Minibinder variants against a bacterial PIN domain protein

The target is a bacterial PIN domain-containing protein. Its site is mostly helical, with some loop and strand, and mixes nonpolar side chains with acidic residues and exposed backbone. The binder is a 63-residue helical miniprotein that meets this site mainly through its third helix.

Target sequence: MAYLFDTNIIIYYFNGLTDDERIHAILADSFNISIITKIEFLGWSEFAADPRQHEQARAFISNAKVFGLSDEIAEKTIALRQQYKTKTPDAIIAATALVHGLSVATNNTDDFKRLGVETFAVAVKQKPE

Starting binder: SKEERQARIEELERELRATLEDKKLKEAIARSPNAPKLKYEYHNYLMEIAYELNELKKQNAED

Backbone model:
């Protein structure tokens, strides 16, 4: 099964905060993300203050397959937002998964399941601070 | 070569599985007075393996 990684999972994984060792294997097998995930991850303001960590984050994400916001994904995102009360970033991720037949790796399985997306639950540690 | 790249992929996949399944290592880390540091190092080691696997598999797709 190919996976599309939720933005939260990418953030937690990069910072050593995932609590499910299976993520190493699934990410090693296929590393798929939405363009919105790349934007949110690399746009984190803490990276401006820590150039070495920013360089490591860019290296980490450099091997990901990034799914752009095609017209088909945009139309699916619009439909999901009209049908469900959901924020645009989650709708884009869900739409990307639906259009490309991917399962979403996430710690928020209920949020994605109600959008009609297959999910793979990834446990995360409570964020320190 | 493609053959060398594939052999490296298989080596790393074996290492990833072996490390994930190493109960004695995980027990030793959990019992250590330095458990938080060792857990971080364990995570980073696995993340580096996953990174290299992604790089090699991306090269396969481009060939």
């Amino acid at each position: 099964m190919a996976y599309l990684f939720d933005t939260n999972i990418i953030i937690y994984y990069f910072n050593g905060l995932t609590d499910d060792e299976r993520i190493h294997a699934i990410l090693a097998d296929s590393f798929n993300i939405s363009i919105i995930t790349k934007i949110e991850f690399l746009g984190w303001s803490e990276f401006a203050a820590d150039p070495r960590q920013h360089e490591q984050a860019r290296a980490f994400i450099s091997n990901a397959k990034v799914f752009g916001l095609s017209d088909e994904i945009a139309e699916k995102t619009i439909a999901l937002r009209q049908q469900y009360k959901t924020k645009t970033p989650d709708a884009i991720i869900a739409a990307t998964a639906l259009v490309h037949g991917l399962s979403v790796a996430t710690n928020n399985t209920d949020d994605f399941k109600r959008l009609g997306v297959e999910t793979f639950a990834v446990a995360v540690k409570q964020k320190p601070e | 070569s493609k053959e060398e790249r594939q052999a490296r992929i298989e080596e790393l996949e074996r290492e990833l599985r072996a490390t994930l399944e190493d109960k004695k290592l995980k027990e030793a880390i959990a019992r250590s007075p330095n458990a938080p540091k060792l857990k971080y190092e364990y995570h980073n080691y696995l993340m580096e393996i996953a990174y290299e696997l992604n790089e090699l598999k991306k090269q396969n797709a481009e060939d």

Every structure here is predicted, and every binding outcome is computed from those structures rather than measured.

1. Checked M47->F in silico; it looks like a downgrade in predicted binding. Binder M47, on helix 3, rests against target Y13. With phenylalanine there, the binder has no reliable placement on the target. A rigid ring may not fit a space that flexible methionine can adapt to. M47 stays.

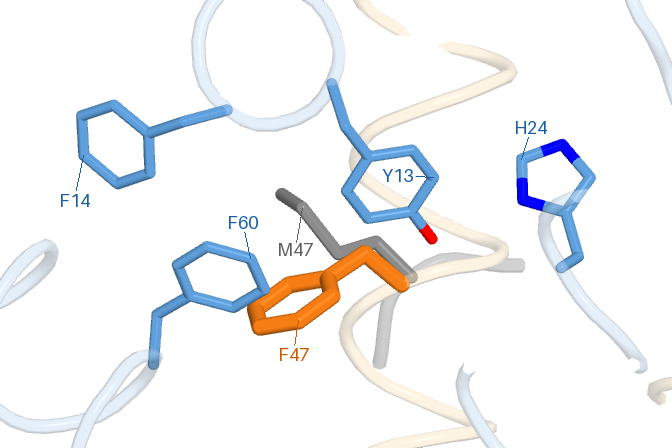
M47->F, with the old side chain in gray, the new one in orange, and target Y13, F14, H24 and F60 in blue. Each close-up shows one of several predicted models, with close polar atoms joined by dashes; only those that persist from model to model count as bonds in the text.

2. In the presence of H43->Y and L46->Y, modelled binding appears diminished. Both positions are on helix 3. Binder H43 hydrogen-bonds to the backbone of target Y13 and lies against Y13, G16 and H24, while binder L46 also touches target H24. The double mutant cannot be positioned with confidence. Crowding by the larger rings is plausible, but this step does not separate the two mutations. Neither is kept.

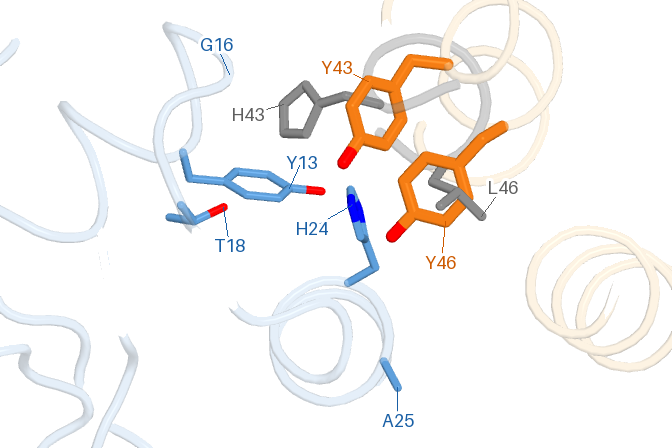
H43->Y and L46->Y laid onto the earlier design's pose, with target Y13, G16, T18, H24 and A25.

3. In simulations of the complex, the E55->N variant is predicted to bind about as favorably as the best design so far. Binder position 55, late in helix 3, only grazes target N63 with either side chain. Elsewhere, binder A50 gains contact with target H24 and binder N54 with target A28, while binder E13 comes near the like-charged target D29. These shifts may offset one another. E55 stays.

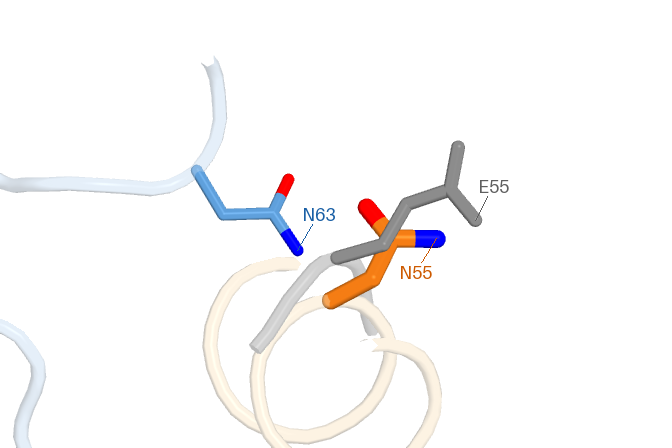
E55->N beside target N63.

4. Y42->F together with N54->I is predicted to weaken binding. On helix 3, binder Y42 makes only marginal contact with target E21. Binder N54 is much more engaged, hydrogen-bonding to the backbone of target L27 and A28 and leaning on F31 and N63. The variant's binding mode is uncertain. Both mutations remove polar groups, and an isoleucine side chain cannot make those hydrogen bonds, but either change could be responsible. The pair is dropped.

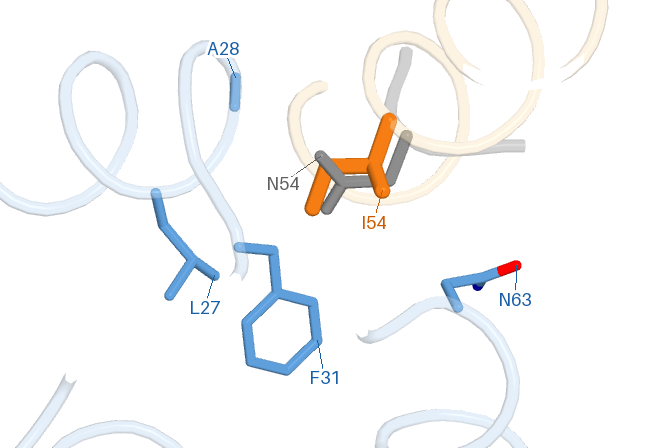
N54->I among target L27, A28, F31 and N63.

5. Flagging A50->D with Y51->W: as modelled, probably looser than the best design so far. In the middle of helix 3, binder A50 sits against target A28. Binder Y51 lies on target F60 and N63, with a backbone hydrogen bond to N63. No dependable arrangement emerges for the variant. Burying a charge beside a nonpolar patch could be costly, as could fitting in the bulkier tryptophan, and neither mutation is tested alone. Both are set aside.

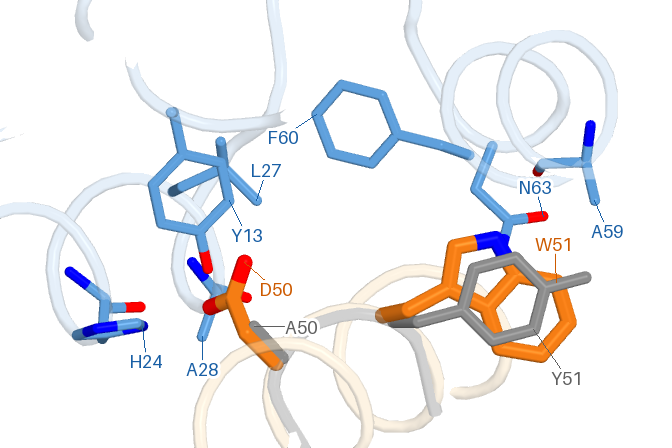
A50->D and Y51->W laid onto the earlier design's pose, with target Y13, H24, L27, A28, A59, F60 and N63.

6. In our computational screen, N54->T is predicted to leave binding about unchanged. Threonine gives up asparagine's hydrogen bonds to the backbone of target L27 and A28. It packs against those residues instead, keeps contact with F31 and N63, and hydrogen-bonds to N63. Binder Y51 meanwhile loses its backbone hydrogen bond to target N63. The trade seems even, perhaps because threonine offers both a methyl group and a hydroxyl to this mixed surface. N54 stays.

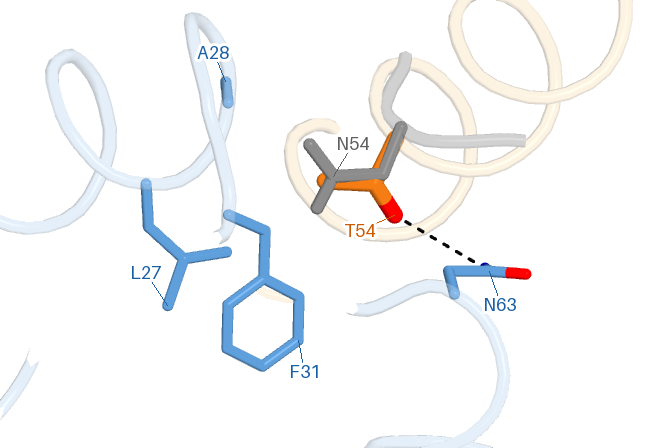
N54->T with target L27, A28, F31 and N63.

7. Checked L46->N in silico; predicted binding looks worse. Binder L46 lays a nonpolar side chain against the ring of target H24. With asparagine, the prediction does not settle on a clear complex. A polar amide probably covers the ring less well and costs more to take out of water. L46 is retained.

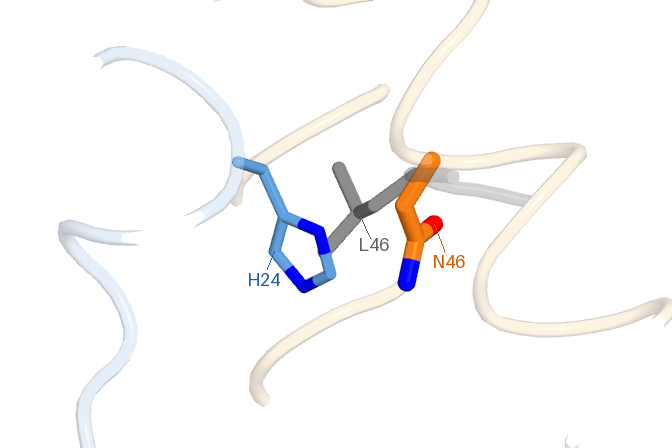
L46->N next to target H24.

8. With L46->Y alone, computed binding appears diminished. The leucine that touches target H24 becomes a larger aromatic residue, and the binder's placement becomes unreliable. This mutation is therefore harmful without H43->Y, its partner in step 2, whose own effect remains unknown. Taken with step 7, the result suggests that position 46 needs a nonpolar side chain of moderate size. Leucine stays.

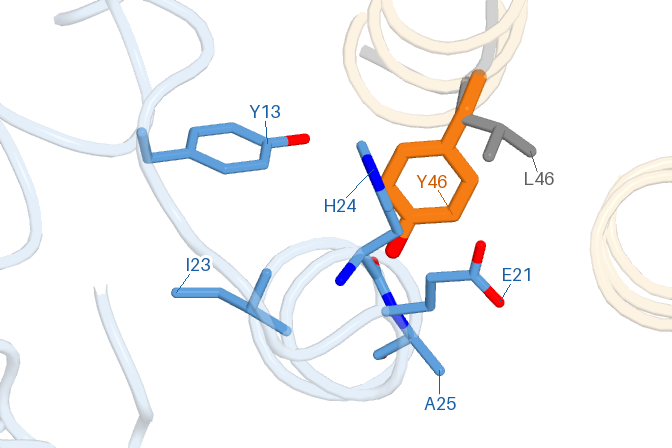
L46->Y laid onto the earlier design's pose, with target Y13, E21, I23, H24 and A25.

9. In simulations, the Y42->F variant is predicted to bind less favorably than the best design so far. Binder Y42 hardly reaches target E21, yet removing its hydroxyl leaves no trustworthy model of the complex. So faint a contact does not explain the result, though a polar tip may be preferable near the glutamate. Since Y42->F is detrimental alone, step 4 cannot be blamed on N54->I. The starting design still stands.

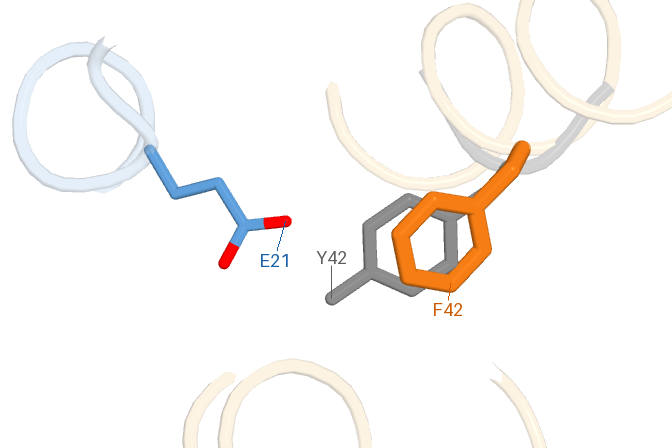
Y42->F near target E21.

10. Y42->R is predicted to strengthen binding. Where tyrosine only brushes target E21, arginine forms a salt bridge with it. Its long, positively charged side chain suits a carboxylate that also pairs with binder K26 on helix 2, and this is the likely source of the gain. Binder A50 also picks up target H24, binder N54 packs against target A28, and binder K58 hydrogen-bonds to the backbone of target N63. Y42->R is carried forward in the best design so far.

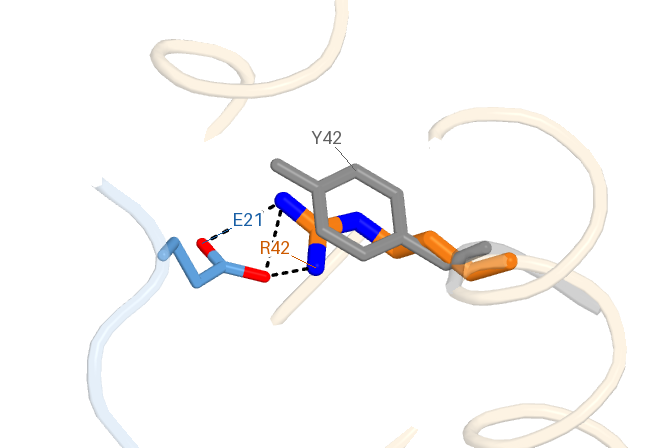
Y42->R near target E21.

11. Flagging H43->N: in the prediction, probably far looser than the best design so far. Binder H43 combines a hydrogen bond to the backbone of target Y13 with ring contacts to Y13, G16 and H24. The asparagine variant has no well-defined position on the target. Asparagine can mimic some of histidine's hydrogen bonding, so the large loss suggests that the ring's shape and reach matter too. H43 stays.

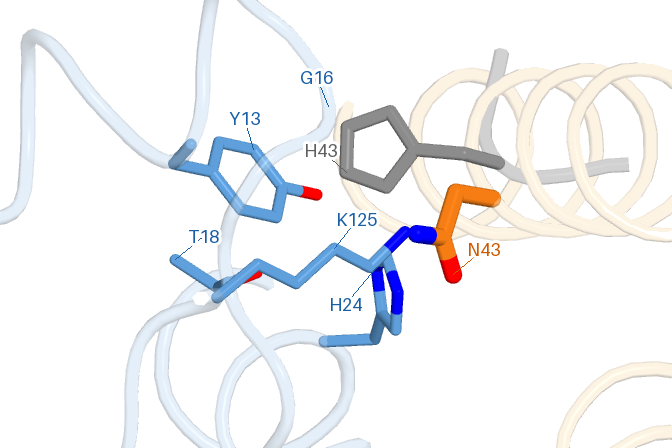
H43->N with target Y13, G16, T18, H24 and K125.

12. In our computational screen, L53->A is predicted to weaken binding. Binder L53, on helix 3, presses against target A28, whereas alanine scarcely reaches it. Because the target residue is itself small, the binder probably has to supply the bulk that closes this nonpolar contact. The mutation is not kept.

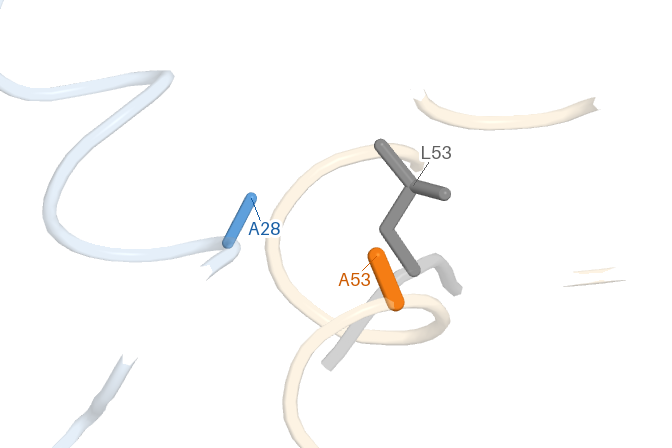
L53->A opposite target A28.

13. Checked A50->V in silico; it looks like an upgrade in predicted binding. Binder A50 touches target H24 and A28, and valine keeps both while reaching L27. Its extra methyl groups seem to fill spare room on this largely nonpolar patch. The surrounding contacts adjust: binder Y51 trades packing against target N63 for A59, binder N54 shifts its packing from target A28 back to F31 and N63, and binder L16 on helix 1 loses target A25. A50->V joins Y42->R in the best design so far.

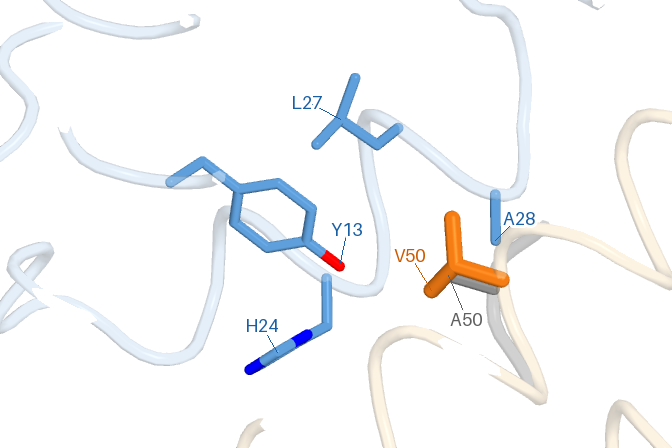
A50->V with target Y13, H24, L27 and A28.

14. In the presence of L53->I and E55->K, modelled binding appears enhanced. In the design carrying V50, binder L53 only skims target A28, and isoleucine restores close contact, perhaps because it branches nearer the backbone. Binder K55, like the glutamate before it, has little contact with target N63. Nearby, binder Y51 and K58 gain packing against N63, and binder K57 gains a hydrogen bond to the backbone of target D29. I53 shows the clearer local change, but the charge reversal at 55 could also contribute, so the credit belongs to the pair. Both are carried forward.

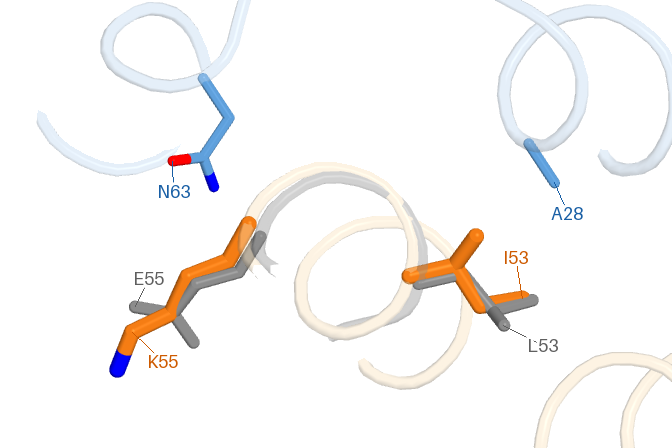
L53->I and E55->K with target A28 and N63.

15. In simulations of the complex, the L38->P variant is predicted to bind less favorably than the best design so far. Binder position 38, early in helix 3, has no persistent contact with the target before or after the mutation. Even so, binder K26 loses its salt bridge to target E21, while binder R42 gains packing against that glutamate. Proline lacks a backbone amide hydrogen and may distort helix 3 or its fit against helix 2, which would disturb the interface indirectly. L38 stays.

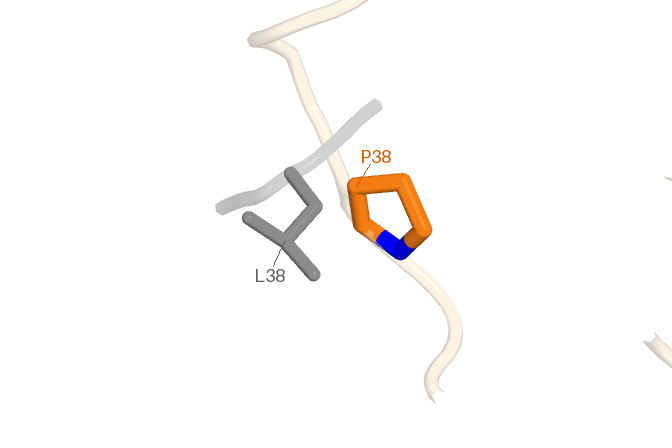
L38->P, with no target residue close enough to be drawn.

16. M47->N is predicted to weaken binding greatly. Asparagine still touches target Y13, as methionine does, and adds hydrogen bonds to Y13 and H24. Binder H43, however, loses its packing against target H24. The new bonds probably fail to repay the cost of burying a polar amide and unsettling the neighboring histidine. Together with step 1, this points to a need for a flexible, nonpolar side chain at position 47. M47 is retained.

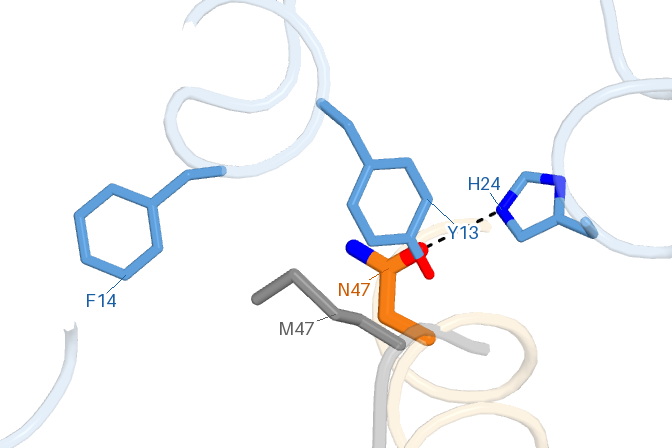
M47->N with target Y13, F14 and H24.

The best design overall comes from step 14 and carries Y42->R, A50->V, L53->I and E55->K. Its predicted binding is far better than that of the starting design, and its interface is modelled with confidence.

Final binder: SKEERQARIEELERELRATLEDKKLKEAIARSPNAPKLKYERHNYLMEIVYEINKLKKQNAED

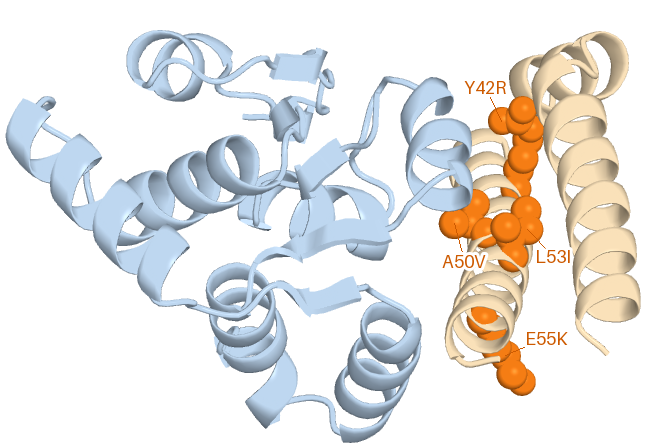
The whole final complex, with the target in pale blue, the binder in pale orange, and side chains that differ from the start as orange spheres.

The predictions favor a binder that covers target Y13, H24, L27 and A28 with closely fitted side chains from helix 3. Histidine at binder position 43 supplies both ring packing and a hydrogen bond to the target backbone. Leucine suits 46, methionine suits 47 and valine suits 50. Position 53 needs enough nonpolar bulk to reach target A28, as isoleucine has in the final design. Binder L16 and L20, neither of them varied, add cover over target H24 from helix 1.

Around that center, the predictions favor polar partners. Target E21 is best met by positive charge, from binder R42 alongside K26. At the other end of the site, binder Y51 lies across target A59, F60 and N63, position 54 accepts asparagine or threonine about equally, and binder K57 and K58 hydrogen-bond to the target backbone. Position 55 is peripheral, and lysine there is supported only in combination with I53.

The predictions argue most strongly against asparagine at binder position 43 or 47. They also disfavor phenylalanine at 42 or 47, asparagine or tyrosine at 46, alanine at 53, the pairing of D50 with W51, and proline at 38, even though that position is away from the target. At the center of this site, shape and nonpolar fit appear to count for more in predicted binding than additional hydrogen bonds.